Edits to a minibinder against a Cupriavidus DUF2188 protein

The binder covers a patch of the DUF2188 domain-containing protein from Cupriavidus where strands lie beside a helix. The strands offer mostly hydrophobic side chains, while the helix mixes small alanines with acidic and polar residues. All structures and binding outcomes here are predictions from modeled complexes, not measurements.

Target sequence: MQSKQPGMIMTSRNIHVMPDHDRGWAVTVEGPNGATVLFPTEAEAIAAGTDAAKQDGVKLFVHGRDGRIRVRNSFDPVKH

The starting minibinder, 67 residues long and the first lead: MSERERREELIARLRELAPRLERVPGKEALKKQARRILARPEDWTVDQLQEFADLVRKRVEAAERNQ

Backbone model:
Amino acid sequence: MQSKQPGMIMTSRNIHVMPDHDRGWAVTVEGPNGATVLFPTEAEAIAAGTDAAKQDGVKLFVHGRDGRIRVRNSFDPVKH
Amino acid sequence: MSERERREELIARLRELAPRLERVPGKEALKKQARRILARPEDWTVDQLQEFADLVRKRVEAAERNQ
Repeated sequence: MQSKQPGMIMTSRNIHVMPDHDRGWAVTVEGPNGATVLFPTEAEAIAAGTDAAKQDGVKLFVHGRDGRIRVRNSFDPVKH
Repeated sequence: MSERERREELIARLRELAPRLERVPGKEALKKQARRILARPEDWTVDQLQEFADLVRKRVEAAERNQ
């Protein structure tokens, strides 16, 4: 992947909230070294994911237990 | 470094980060999770501790750079 502009973000590292069978709900950052952090409730995971997406200027995707993905919020500067 | 030693180091890092996190505005879910983890760190795997500590560090350091 090649961006010609040093210091600019090359790809969005969007945030996913998804159910985790053993520990409740996971908040995952896309991409290499993307963190996965577990919360016991969906509400806490959504709150943490929303905050991360706002701070990073990316999208938040919330996965339902049925496997469907919902875009909850978009903070991507391009989308505005 | 052994898994036990890495675990102890990660708990110590999180103990150092937690009061700094408390001074950051907002982030209530992250603050609550930090408190939950530090109350019973034995409930969490080394990988889970690593992921959480890295996240907290990034958020704290960004806030401390005076945005």

The first design carries Arg59Lys in the binder's third helix, where arginine lies against target Ala52 and Gln55 and forms a salt bridge with Asp56. Predicted binding goes down. The modeled complex has no reliable arrangement. Since lysine keeps the charge, arginine's reach or its broader hydrogen-bonding group may be what matters.

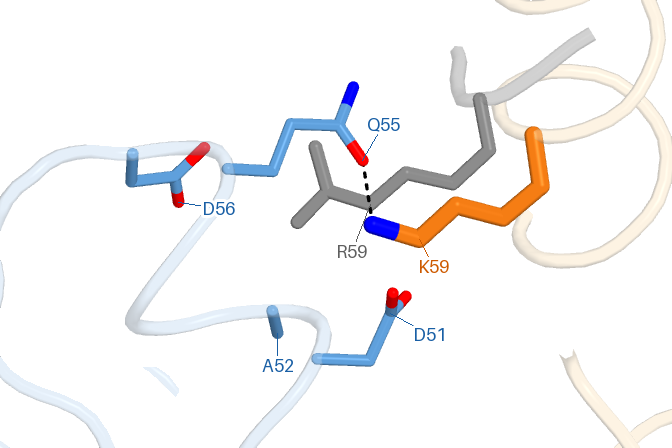
Arg59Lys beside target Asp51, Ala52, Gln55 and Asp56, with the old side chain gray, the new one orange and target residues blue. These views use one predicted model apiece and draw its polar contacts as dashes; only those that persist from model to model count as bonds in the text.

Arg36Tyr/Asp43Glu/Phe52Trp replaces an arginine that rests on target Pro40 and pairs with Glu44, a loop aspartate that grazes target Arg23, and a phenylalanine set against target Val37. In simulations, this variant binds far less favorably than the current lead. Its placement is uncertain, and no single edit can be blamed.

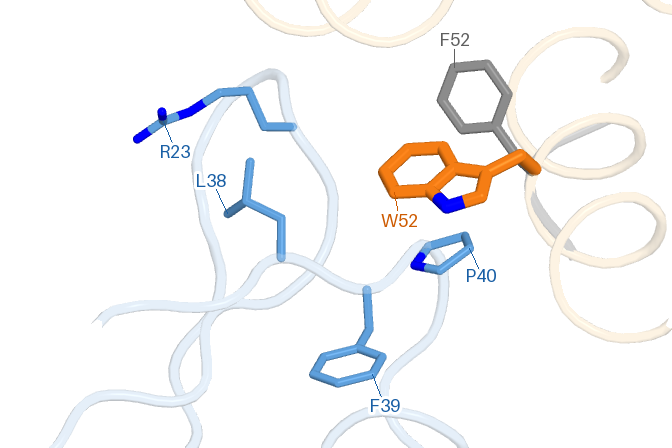
Phe52Trp with target Arg23, Leu38, Phe39 and Pro40, the old binder laid onto the new pose.

Lys27Ile/Ala29Leu/Arg36Ala changes the same arginine, a second-helix alanine that sits against target Glu44, and a loop lysine that forms a salt bridge with target Asp51 and a hydrogen bond with Gln55. The takeaway is that predicted binding deteriorates sharply. No dependable pose emerges. Losing positive charge opposite an acidic helix could contribute, as could crowding at binder position 29.

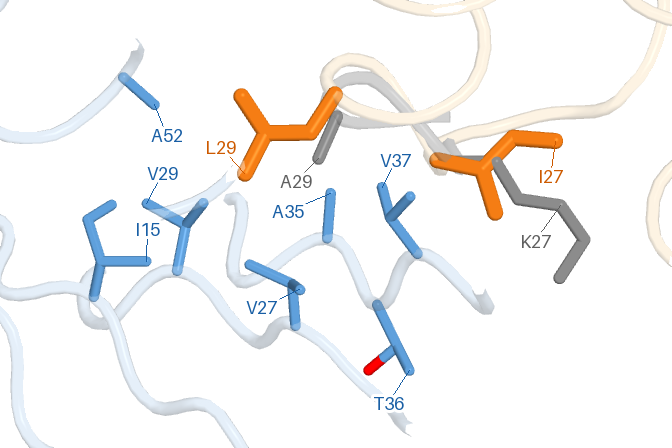
Ala29Leu and Lys27Ile with target Val27, Val29, Val37 and nearby residues, the old binder laid onto the new pose.

Trp44Tyr/Glu51Gly/Phe52Ala alters a loop tryptophan that brushes target Arg23 and Leu38, along with two third-helix residues. The glutamate contacts target Ala35 and hydrogen bonds to the Thr36 backbone, and the phenylalanine meets target Val37. Given these edits, the binder is predicted to bind better, and this design becomes the current lead. Its Tyr44 makes no lasting contact, its Gly51 and Ala52 only skim the strand, and its Arg59 gains a hydrogen bond to the backbone of target Ala52. Less bulk may let the helix seat better.

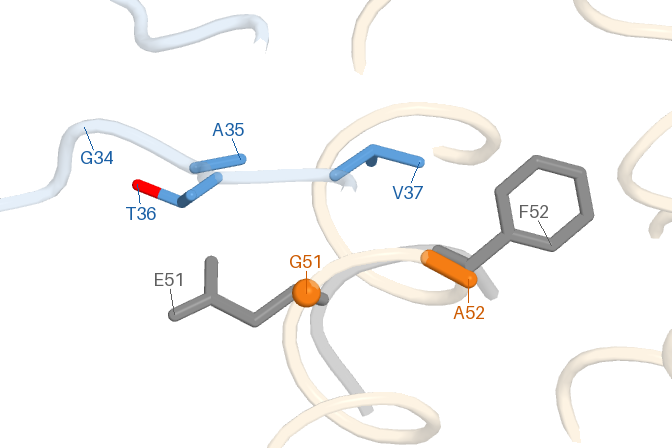
Glu51Gly and Phe52Ala opposite target Gly34, Ala35, Thr36 and Val37.

Ala62Thr lies farther along the third helix, where alanine only just reaches target Gln55. Predicted binding goes up, and the edit is carried forward. Threonine settles against Gln55, and binder Arg59 gains packing there too, so the slightly larger side chain probably fills out this edge of the interface.

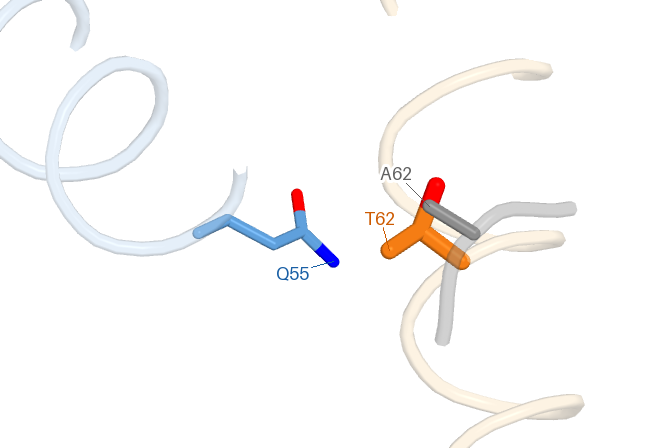
Ala62Thr beside target Gln55.

Arg36Gly removes the second-helix side chain that meets target Pro40 and Glu44. In simulations, the variant binds much less favorably than the current lead. The binder cannot be placed with confidence. Those contacts are necessarily gone, but glycine also tends to loosen a helix, and this design cannot separate the two effects.

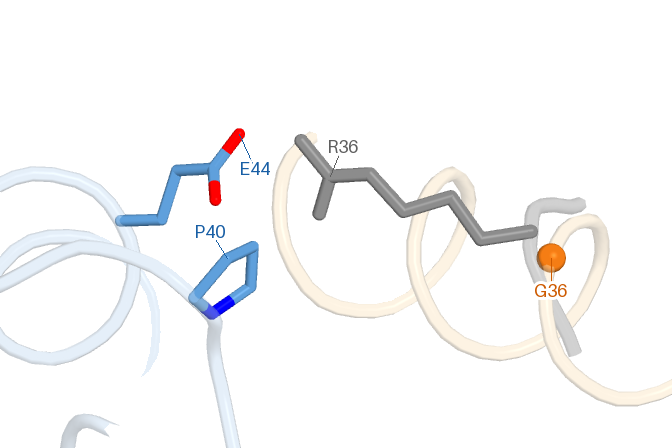
Arg36Gly with target Pro40 and Glu44.

Ala52Phe returns phenylalanine to a binder position where alanine lightly touches target Thr36 and Val37. Here, predicted binding deteriorates. The ring lies against Val37 and binder Lys58 gains a salt bridge to target Asp56, but binder Lys27 loses its hydrogen bond to target Gln55. Bulk here seems to disturb contacts elsewhere, suggesting that alanine contributes to the earlier three-edit gain.

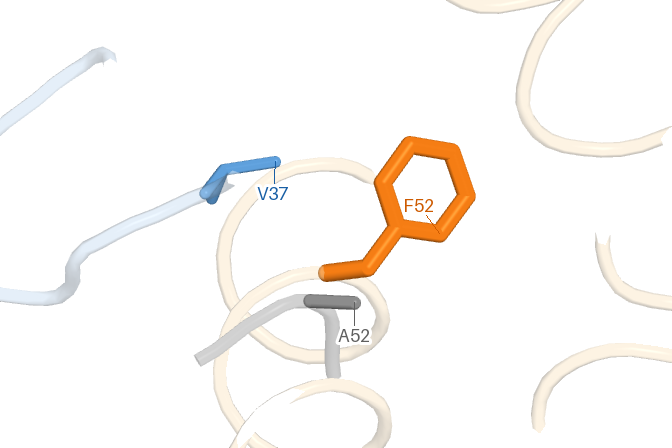
Ala52Phe beside target Val37.

Ala52Ile puts a branched side chain in place of that same alanine over target Thr36 and Val37. With this edit, the binder is expected to bind far worse. Isoleucine makes only glancing contact with Val37, and binder Arg59 loses backbone-mediated hydrogen bonds with target Ala52 and Gln55. Branching near the backbone may hinder the helix's seating even more than a ring does.

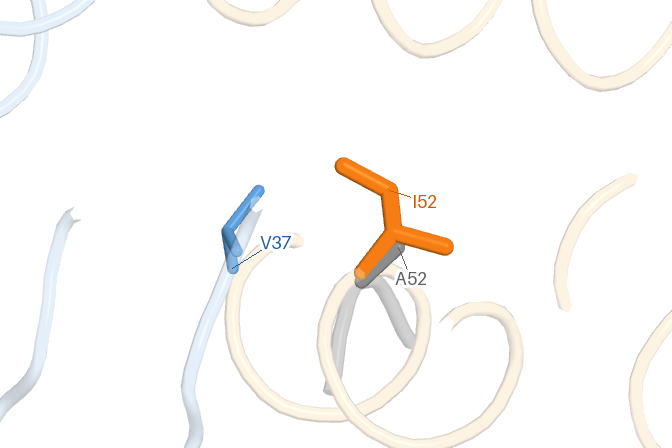
Ala52Ile beside target Val37.

Lys27Ser shortens the loop residue that lies along target Asp51, pairs with its charge and hydrogen bonds to Gln55. Predicted binding goes down steeply. Serine scarcely reaches Asp51. Although binder Lys58 picks up target Asp56, binder Arg59 loses its hold on target Ala52 and its backbone hydrogen bond to Gln55. A long side chain at position 27 appears to brace this region.

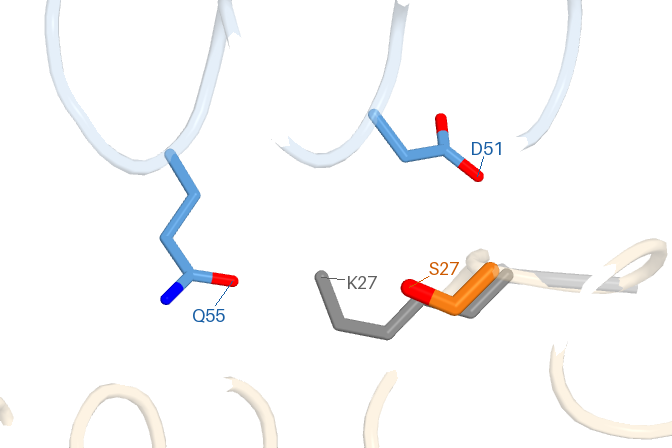
Lys27Ser with target Asp51 and Gln55.

Lys32Arg/Gln33Glu/Arg59Glu changes three polar binder residues. Lys32 pairs with target Glu44, Gln33 hydrogen bonds to the target's Leu38 backbone and rests on Phe39, and Arg59 engages target Ala52, Gln55 and Asp56. In simulations, the variant binds far less favorably than the current lead. The binder shifts: its Arg32 keeps the salt bridge, its Glu33 merely leans on Leu38, its Glu59 grazes target Ala52, and its Lys27 loses contacts. Repulsion between Glu59 and target Asp56 is a plausible cause, though the edits are not separated.

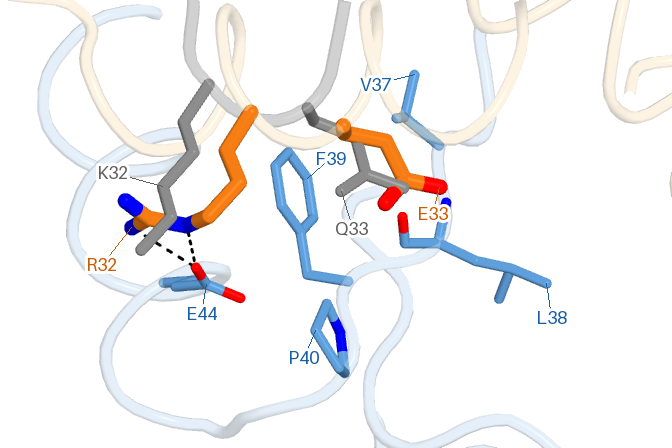
Gln33Glu and Lys32Arg with target Val37, Leu38, Phe39, Pro40 and Glu44.

Ala29Ile enlarges a residue that, in the current lead, nestles against target Glu44 and Ala48. The takeaway is a severe deterioration in predicted binding. The model finds no convincing pose, and the likely reason is too little room against the target helix. That would also fit the earlier design containing Ala29Leu.

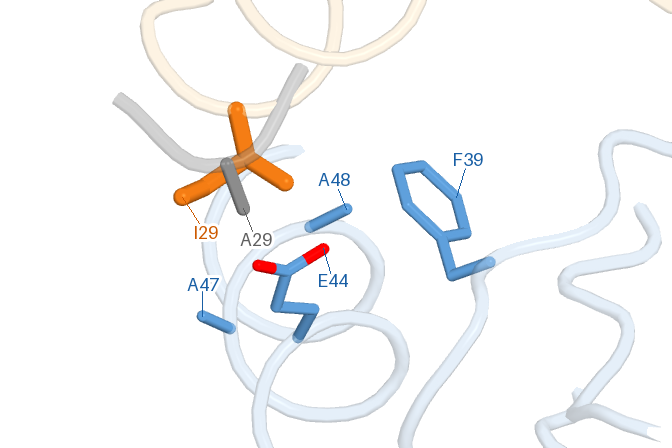
Ala29Ile among target Phe39, Glu44, Ala47 and Ala48.

Lys27Tyr swaps the lysine on target Asp51 and Gln55 for a neutral aromatic residue. So edited, the binder is predicted to bind about the same, and the current lead stays. Tyrosine spreads over target Asp51, Ala52 and Gln55 and hydrogen bonds with Asp51 and Gln55, while binder Arg59 loses packing on Gln55. The new contacts apparently make up for the salt bridge, so reach and hydrogen bonding may matter more here than charge.

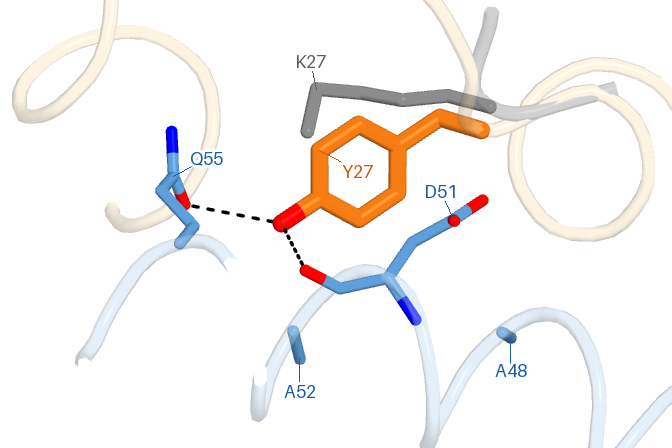
Lys27Tyr with target Ala48, Asp51, Ala52 and Gln55.

Gln48Phe replaces a third-helix glutamine that rests against target Leu38. Predicted binding drops a long way. With no trustworthy pose, contacts cannot explain the result, though a rigid ring may not fit where flexible glutamine does.

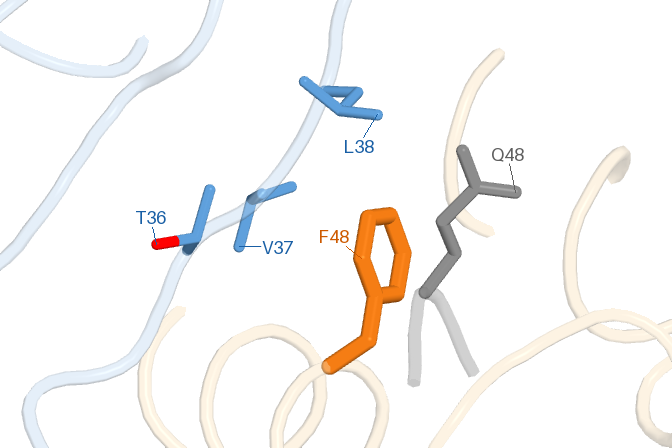
Gln48Phe beside target Thr36, Val37 and Leu38.

Leu30Val shortens a second-helix residue in faint contact with target Phe39. In simulations, this variant binds much less favorably than the current lead. Valine brushes target Phe39 and Ala48, while binder Arg59 loses its backbone-mediated hydrogen bonds with target Ala52 and Gln55. Leucine, which suits a helix better than valine, may help hold the binding face in shape.

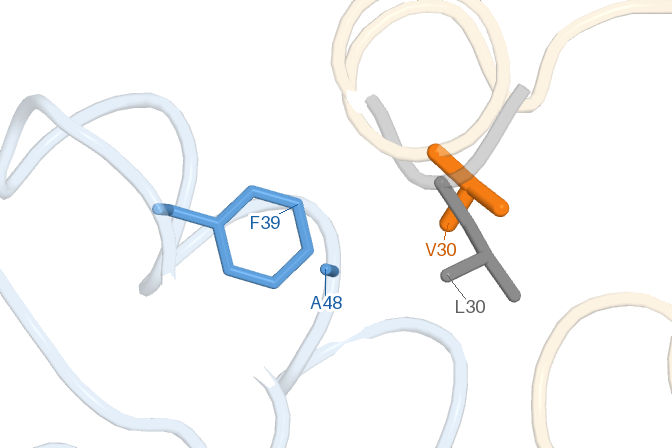
Leu30Val with target Phe39 and Ala48.

Leu55Phe changes a third-helix leucine that sits on target Val37. This time predicted binding improves, and the design becomes the current lead. The ring reaches target Val27, Val29, Ala35, Val37 and Ala52. Fuller coverage of this hydrophobic patch between strands and helix probably outweighs the packing that binder Arg59 loses on target Gln55.

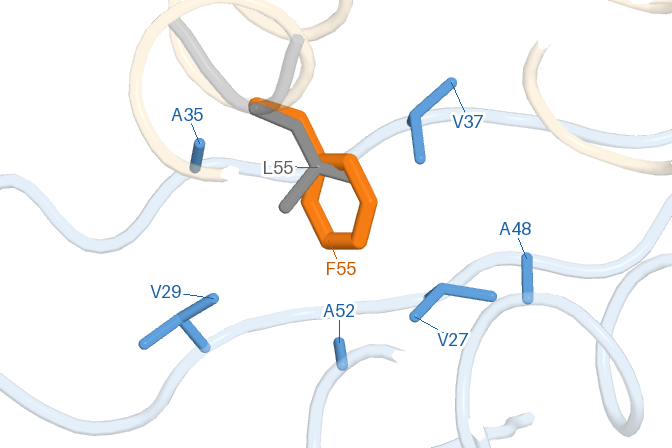
Leu55Phe among target Val27, Val29, Ala35, Val37, Ala48 and Ala52.

Glu16Gly/Pro25Lys/Tyr44Trp alters one first-helix residue and two loop residues, none in sustained contact with the target. Given these edits, the binder is expected to bind much as before, and they are not kept. Only the tryptophan reaches the target, grazing Leu38, which suggests that these positions contribute little to the interface.

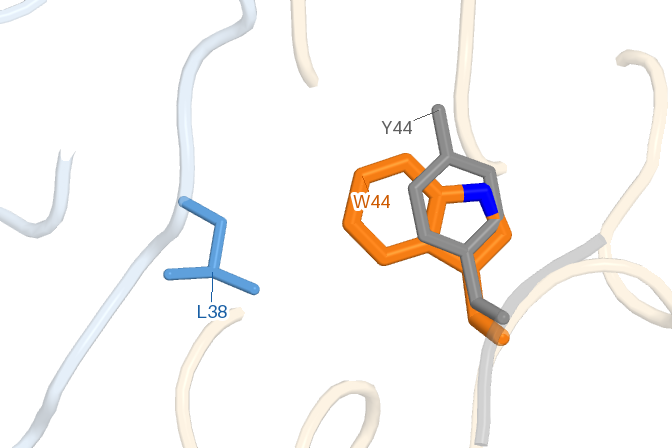
Tyr44Trp beside target Leu38.

Arg36Ser puts a small polar residue in place of the arginine on target Pro40 and Glu44. Predicted binding stays roughly put, and the current lead keeps arginine. Serine makes no persistent target contact, so the arginine's contacts look dispensable here. The earlier glycine penalty may therefore reflect helix flexibility, although binder Phe55, absent from that design, could also be cushioning the loss.

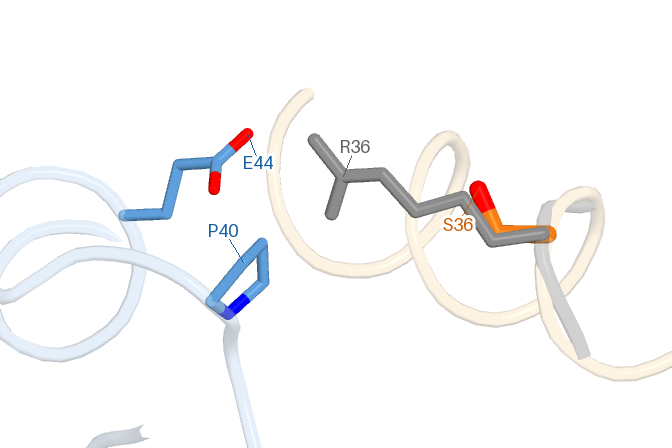
Arg36Ser with target Pro40 and Glu44.

Gln33His replaces the second-helix glutamine that hydrogen bonds to the backbone of target Leu38 and lies against Phe39. In simulations, the variant binds about as favorably as the current lead, which stays unchanged. Histidine reproduces both interactions, probably explaining the tolerance, although binder Gln48 loses its packing on Leu38.

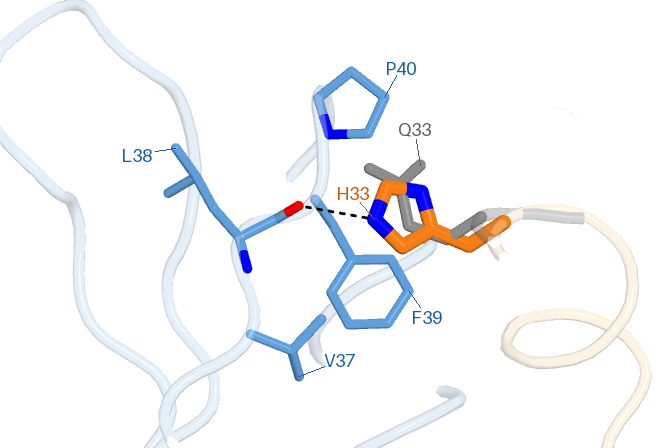
Gln33His with target Val37, Leu38, Phe39 and Pro40.

The best design overall carries Trp44Tyr/Glu51Gly/Phe52Ala/Leu55Phe/Ala62Thr. It is predicted to bind far better than the starting design, and its interface is modeled with confidence.

Its sequence: MSERERREELIARLRELAPRLERVPGKEALKKQARRILARPEDYTVDQLQGAADFVRKRVETAERNQ

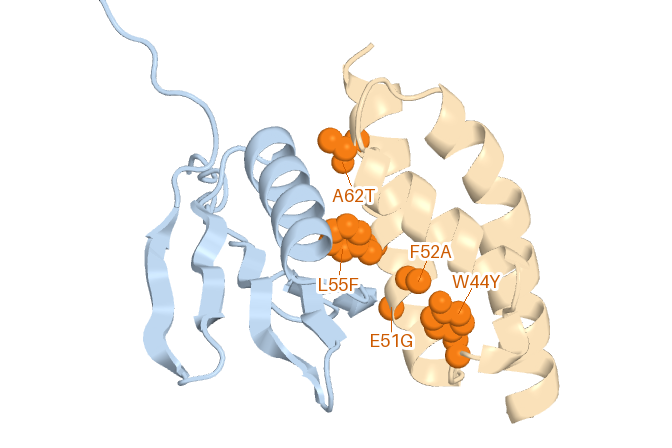
The whole final complex, with the target pale blue, the binder pale orange and side chains that differ from the start as orange spheres.

Against this target, the predictions favor a phenylalanine at binder position 55 over the valine-rich strands, flanked by polar contacts with the target helix. These come from binder Arg59 on target Ala52, Gln55 and Asp56, binder Thr62 on target Gln55, and a long hydrogen-bonding residue, lysine or tyrosine, at position 27 by target Asp51. Glutamine or histidine at position 33 suits the target's Leu38 backbone. Binder Lys32 and Arg36 pair with target Glu44, though serine serves about as well at 36 in the best design.

The predictions also favor keeping alanine at binder positions 29 and 52, leucine at 30 and glutamine at 48. They argue against bulk at 29 or 52, valine at 30, phenylalanine at 48, serine at 27, glycine at 36, and even a charge-preserving lysine at 59.